Fitting a nanobody to a strand and helix of acetolactate synthase

An exposed protein strand poses a mixed chemical problem: its backbone offers hydrogen bonds, while its side chains can be greasy or charged. This site on acetolactate synthase from Pontibaca methylaminivorans mixes leucine and valine with acidic residues, beside a helix bearing two tyrosines. A binder has to cover the nonpolar parts without stranding the polar ones.

The target sequence: MASGPYAVPSGQPVELHEVLTDDAPGELWLRFRFIAPEMGAADAEDSAADTAFLCKEVALPYMAAYGLDPARIVISFSEIETPFGEPASGIAQLFESFLPQSSDCIWEGL

The starting nanobody: QVQLVETGGGLVQPGGSLRLSCTASGFSISYQIMTWYRQAPGKQRELVAVIDGSGSRTNYTDSVRGRFTISRDNTKNMVYLQMNSLKPEDTAVYYCNVVPLDSWGQGTQVTVSS

Structure prediction before any mutation:
């Protein structure tokens, strides 16, 4: 499985930086953290569509390949690499949460 | 600098056991999905085992299920593969890896022969 670059709908470059597991809410969450250096110039709706694409085309295959059954998938973009859990003031970021169902990712839009 | 170092391989007879170790440096394995892969001569590298960040969830390729056990010690930054009931078909170089890093170390040779 490759870390990138991925061909997303907007055409912007994205690279998978890190995949984390988190079961603090009592169920497994997978966090797919991407670096998207051009997201500041991209349309916000295009970046959101890119995350939905990445959930379906990257996260679901990871789940299947590794036999993981998460309750939630979080796809994040960050303009530059940031440590997980630290403030990212002044850095463009986007976080989108999905419910994995069979072969699809249901956007939670919250 | 991210580095993963595999140890514990060797020559063993069929039915024997080995325990592989993977020492990570340059990053913490906490919260990371860790894996073992193997590559036999002339074959593609194949996934063997997976463990989630806490160690509460694991998975295995069918050919090793019930014989191999992946485990981790996050305080030592180490991952293990306990291999029991070894078969000649398990002969390979074994590598640990962190998802999604696609950078491979030297691996550790396991040879199972009668």
């Amino acid at each position: 499985m490759a870390s990138g670059p991925y061909a997303v709908p907007s055409g912007q470059p994205v690279e998978l930086h890190e995949v984390l597991t988190d079961d603090a809410p009592g169920e497994l969450w997978l966090r797919f953290r991407f670096i998207a250096p051009e997201m500041g110039a991209a349309d916000a709706e295009d970046s959101a569509a890119d995350t939905a694409f990445l959930c379906k085309e990257v996260a679901l295959p990871y789940m299947a390949a590794y036999g993981l059954d998460p309750a939630r998938i979080v796809i994040s973009f960050s303009e530059i690499e940031t440590p997980f859990g630290e403030p990212a003031s002044g850095i463009a970021q986007l976080f989108e949460s999905f419910l994995p169902q069979s072969s699809d990712c249901i956007w939670e839009g919250l | 600098q991210v580095q993963l170092v595999e140890t514990g391989g060797g020559l063993v007879q069929p039915g024997g056991s080995l325990r592989l170790s993977c020492t990570a440096s340059g990053f913490s394995i906490s919260y990371q999905i860790m894996t073992w892969y193997r590559q036999a001569p002339g074959k593609q590298r194949e996934l063997v085992a997976v463990i989630d960040g806490s160690g509460s969830r694991t998975n295995y390729t069918d050919s090793v299920r019930g014989r191999f056990t992946i485990s981790r010690d996050n305080t030592k930054n180490m991952v293990y593969l306990q291999m029991n009931s070894l078969k000649p078909e398990d002969t390979a170089v074994y590598y640990c890896n962190v998802v999604p890093l696609d950078s491979w170390g030297q691996g550790t040779q396991v040879t199972v022969s009668s």

Residues are numbered sequentially along each chain, not by an antibody scheme. All structures and outcomes here were computed, and none was confirmed by experiment. Each variant was built on the best design so far, the incumbent, and compared with it.

The first swap was D102K, in the binder's CDR3 loop, where Asp102 had no steady contact with the target. The predicted hold became tighter. Lys102 only grazed the target's His17, so the gain may have come from replacing a negative charge with a positive one near an acidic strand. This variant became the incumbent.

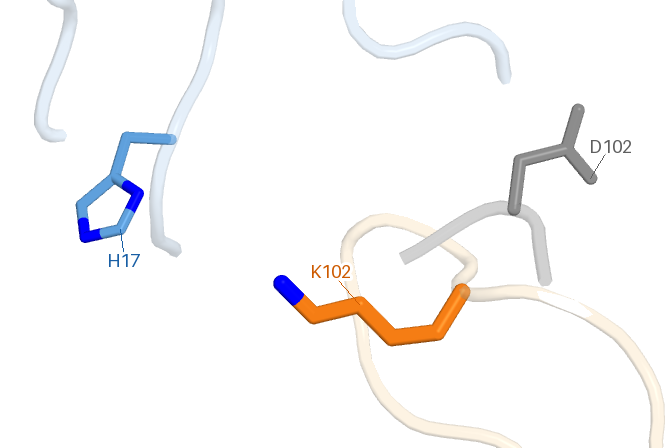
D102K near the target's His17, with the old side chain in gray, the new one in orange and target residues in blue. Each close-up shows one of several predicted models, with close polar atoms joined by dashes; the text goes by what most predictions agree on, which may be fewer bonds.

P100A changed a CDR3 proline that rested against the target's Ser3, Leu16, Glu18 and Val19. It seemed to hurt predicted binding badly, and the variant could not be placed reliably on the target. Proline both supplies a nonpolar ring and stiffens a loop, and alanine probably fell short on both counts.

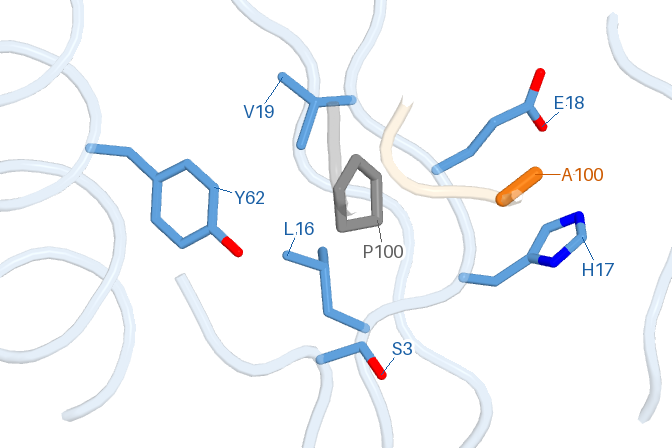
P100A, overlaid on the earlier pose, with the target's Leu16, Glu18 and Val19.

G53K/L101I altered Gly53 in CDR2, whose backbone hydrogen-bonded to the target's Thr21, and Leu101 in CDR3, which brushed the target's Met1 and Tyr66. The modelled complex appeared far less stable than the incumbent's, with no dependable pose. A lysine may not fit where glycine approaches the strand so closely, but the two swaps were not separated.

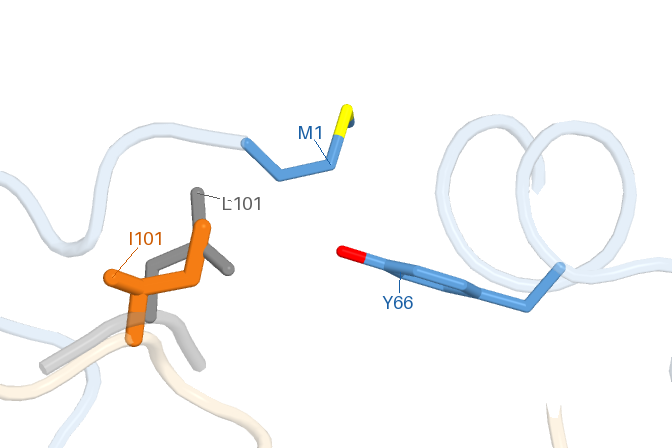
L101I, overlaid on the earlier pose, with the target's Met1 and Tyr66.

In CDR1, Y31T replaced a tyrosine that lay against the target's Leu20 and used its backbone to hydrogen-bond with Thr21. Predicted binding was diminished. Thr31 kept all those contacts, so they do not explain the loss, though a smaller side chain may simply cover less surface.

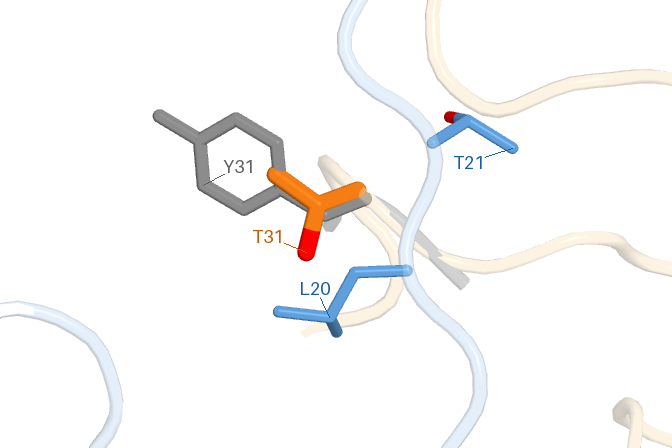
Y31T beside the target's Leu20 and Thr21.

G53D/R57Y revisited Gly53, with its backbone bond to the target's Thr21, and replaced CDR2's Arg57, which formed a salt bridge with the target's Asp23 and leaned on Leu28. This form was predicted to grip far less tightly, and its position was uncertain. Adding an acid and removing a base near an acidic patch could be responsible, as could crowding at position 53.

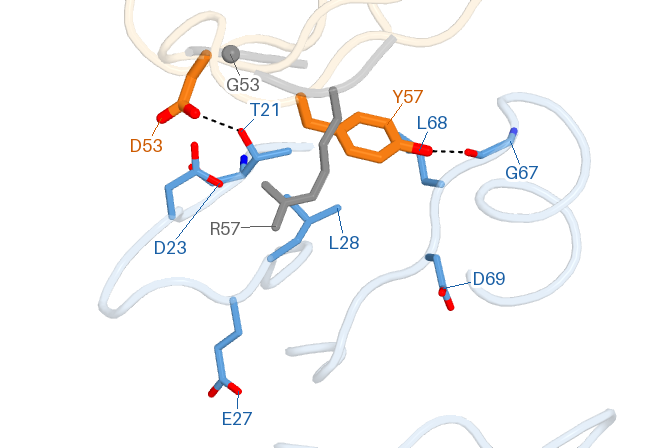
G53D/R57Y with the target's Thr21, Asp23 and Leu28.

V50N changed a CDR2 valine that pressed against Tyr66 on the target's helix. The binder showed a large loss of predicted affinity, and no convincing complex emerged. Asparagine is close to valine in size, so the likely trouble was a polar amide where the aromatic ring favored a nonpolar neighbor.

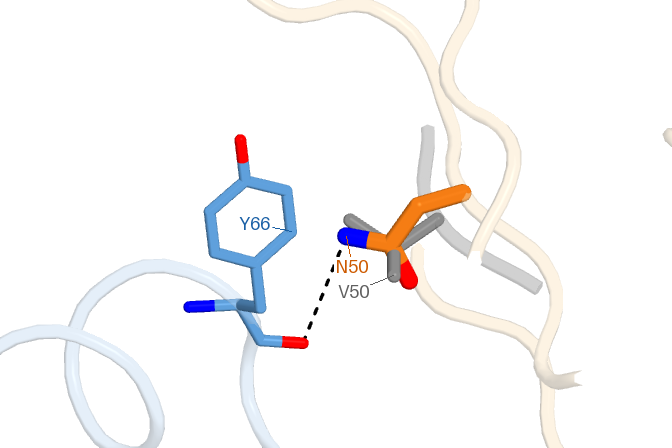
V50N next to the target's Tyr66.

N59Y/P100S replaced CDR2's Asn59, which hydrogen-bonded to the backbone of the target's Tyr66 and touched Gly67, along with Pro100 on the strand. The computed hold was far looser, and the pose could not be trusted. Given the alanine result, losing the proline could have been enough.

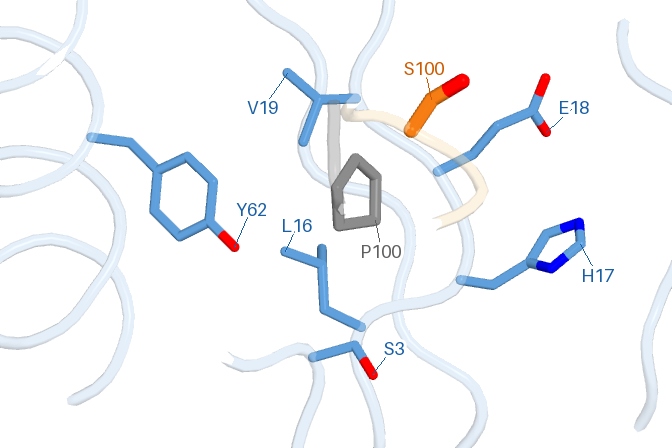
P100S, overlaid on the earlier pose, with the target's Leu16, Glu18 and Val19.

Y31G/P100G removed two side chains, one resting on the target's Leu20 and the other around Leu16 and Val19. This seemed to hurt predicted binding severely, leaving no settled pose. Glycines offer little surface and make loops more flexible, and either swap may have contributed.

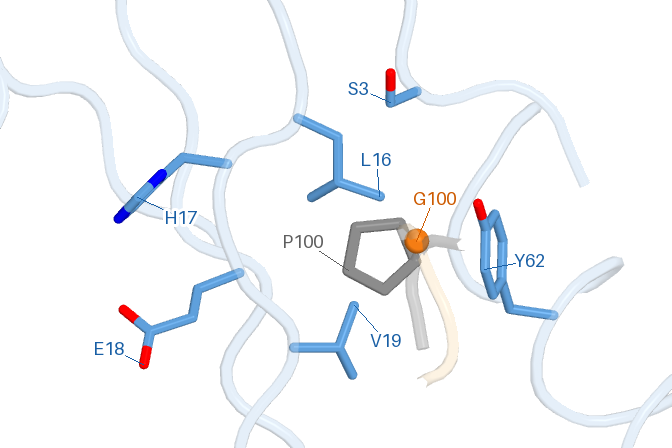
P100G, overlaid on the earlier pose, with the target's Leu16, Glu18 and Val19.

R57K/L101V changed Arg57, partner of the target's Asp23 and Leu28, and Leu101, at the fringe of Met1 and Tyr66. The modelled complex appeared more stable than the incumbent's. Lys57 only skimmed the target's Gly26, Leu28 and Leu68, and Val101 made no steady contact. Nearby, the binder's Val50 reached the target's Leu68, while its Asp52 moved onto Leu28 and away from the like charge of Asp23. That resettling may have outweighed the lost salt bridge. Both swaps were carried forward.

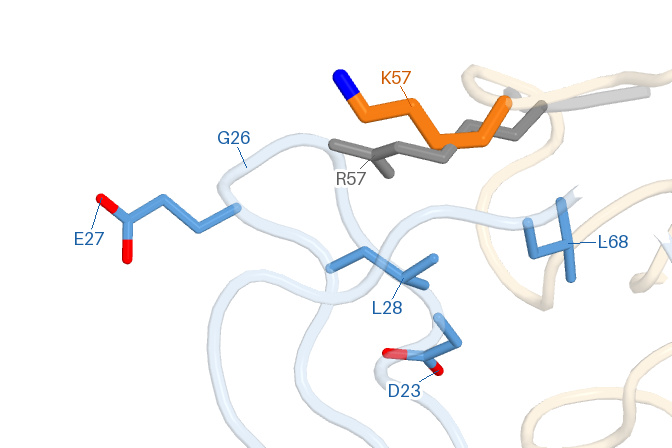
R57K among the target's Asp23, Gly26, Leu28 and Leu68.

V50F/N59R altered Val50, now against the target's Tyr66 and Leu68, and Asn59, bonded to the backbone of Tyr66. Predicted binding was greatly diminished. Phe50 kept only Tyr66, and Arg59 bonded to the backbone of the target's Ala65 instead. The binder's Ile33 and Thr35 also lost their contacts with the target's Leu68 and Tyr66, suggesting that added bulk from one or both swaps disturbed the fit around the helix.

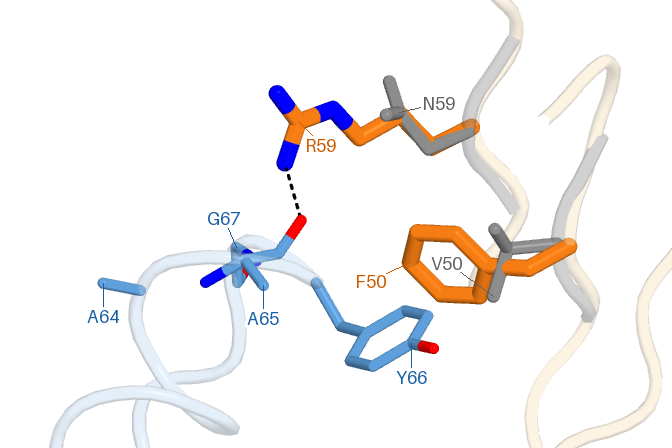
V50F/N59R, with the old binder overlaid on the new pose, near the target's Ala65, Tyr66 and Gly67.

V101L restored leucine where Val101 had no lasting contact. This form was predicted to grip about as tightly, and the incumbent stayed. Leu101 merely grazed the target's Tyr66. The tie suggests that the earlier gain from R57K/L101V came mainly from position 57.

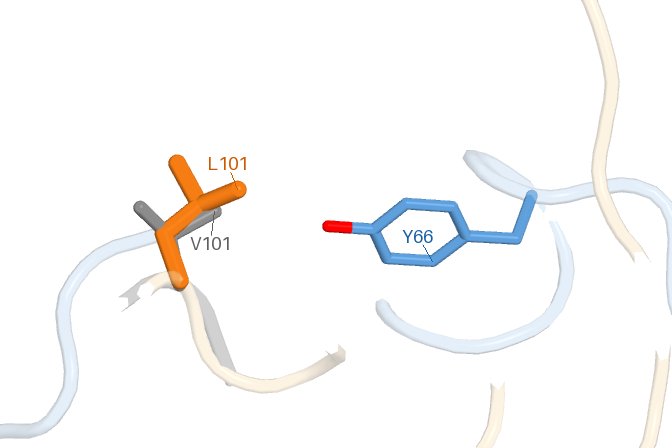
V101L near the target's Tyr66.

D52Y/S56R changed two CDR2 residues: Asp52 lay against the target's Leu28, and Ser56 brushed Pro25. The binder showed a loss of predicted affinity. Tyr52 touched the target's Thr21, Leu28 and Leu68 and hydrogen-bonded to the backbone of Asp69, while Arg56 just reached Asp23. However, the binder's Val50 lost the target's Leu68, and its Ser54 lost a backbone bond to Asp22. The new contacts perhaps came at the expense of better ones.

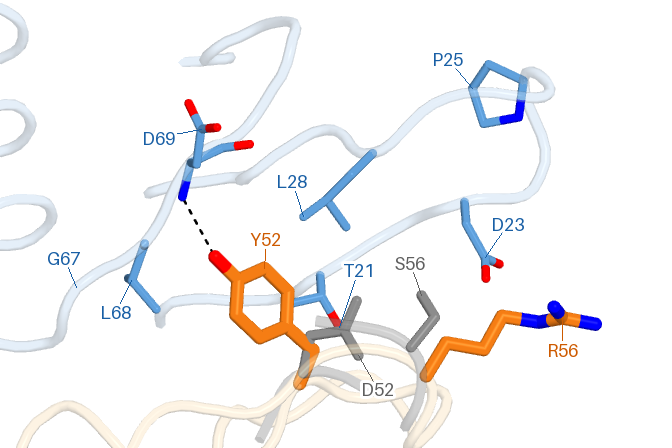
D52Y/S56R with the target's Thr21, Asp23, Leu28 and Asp69.

Q32R/K57N replaced two lightly engaged residues, CDR1's Gln32 along the target's Glu18 to Thr21, and Lys57 near Leu28 and Leu68. The predicted hold became tighter. Arg32 formed a salt bridge with the target's Glu18 and lay against Leu20, while Asn57 stayed peripheral. Arginine suits a spot where an acid neighbors a greasy residue, which makes it the plausible source of the gain, though neither swap was tried alone. The pair joined the incumbent.

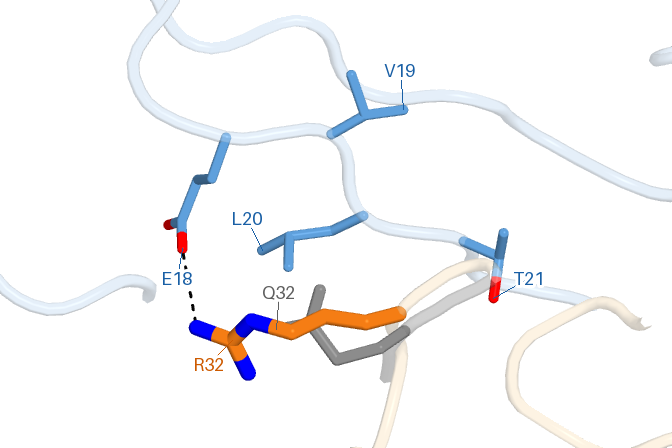
Q32R along the target's Glu18, Val19, Leu20 and Thr21.

Y31F took the hydroxyl off Tyr31, which sat on the target's Leu20 and bonded through its backbone to Thr21. The swap seemed neutral for predicted binding and was not kept. Phe31 retained the backbone-to-backbone bond but lost the other contacts. Set beside threonine, this hints that a large ring matters more than the hydroxyl, although the contacts do not show why.

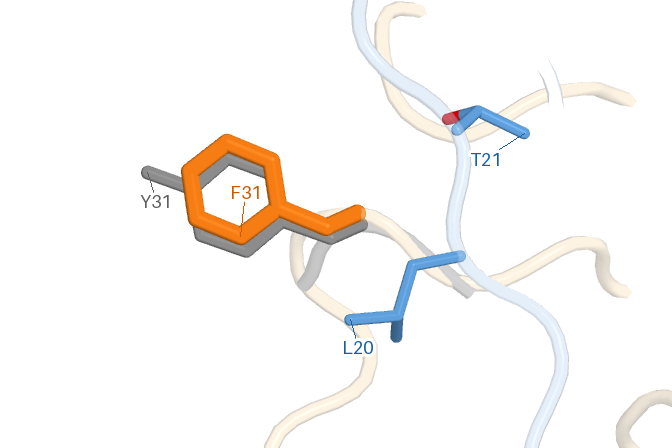
Y31F beside the target's Leu20 and Thr21.

N59Y, alone this time, replaced the asparagine that bonded to the backbone of the target's Tyr66 and touched Gly67. The modelled complex appeared about as stable, so the incumbent remained. Tyr59 rested against both residues, apparently trading a hydrogen bond for surface contact. That points to P100S as the main problem in the earlier pair, albeit on a different background.

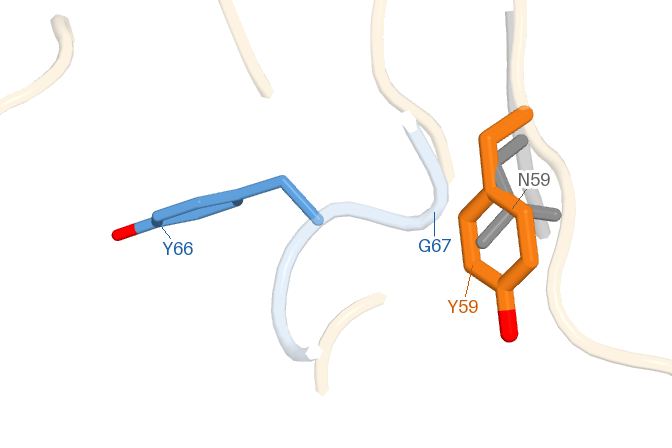
N59Y with the target's Tyr66 and Gly67.

P100L put a larger nonpolar side chain in place of the proline, which now touched the target's Leu16, Glu18, Val19 and Tyr62. Predicted binding was diminished. Leu100 kept only Leu16 and Glu18, and the binder lost hydrogen bonds from its Tyr37 to the target's Tyr66 and from its Lys102 to the backbone of His17. Leucine seemed to replace some of proline's surface but not its shape or rigidity.

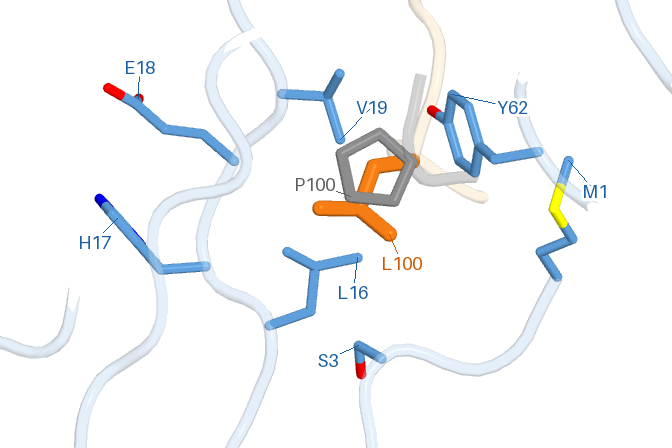
P100L with the target's Leu16, Glu18, Val19 and Tyr62.

The best design overall carried Q32R/R57N/L101V/D102K. It was predicted to bind far better than the start, with a confidently modelled interface.

Its sequence: QVQLVETGGGLVQPGGSLRLSCTASGFSISYRIMTWYRQAPGKQRELVAVIDGSGSNTNYTDSVRGRFTISRDNTKNMVYLQMNSLKPEDTAVYYCNVVPVKSWGQGTQVTVSS

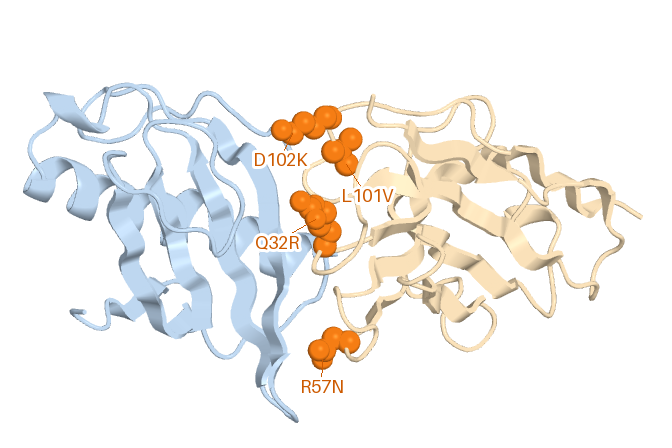
The final complex, with the target in pale blue, the binder in pale orange and the side chains that differ from the start as orange spheres.

The predictions favor a binder that holds both the strand and the helix. Along the target's strand, they favor proline at binder position 100, an aromatic residue at 31, and backbone bonds to Thr21 from positions 31 and 53. Positive residues appear to suit 32 and 102, reaching the target's Glu18 and the backbone of His17. Around the target's Tyr66, they favor compact, nonpolar Val50, supported by the binder's Thr35, Tyr37, Leu47 and Val99, with Ile33 covering the target's Leu68.

There is latitude at binder position 59 for asparagine or tyrosine and at 101 for valine or leucine, and position 57 need not form a salt bridge. The predictions argue against replacing Pro100, shrinking residue 31 or putting a polar group at 50. Side chains at 53 and extra bulk in CDR2 also call for caution, though those setbacks all came from paired swaps.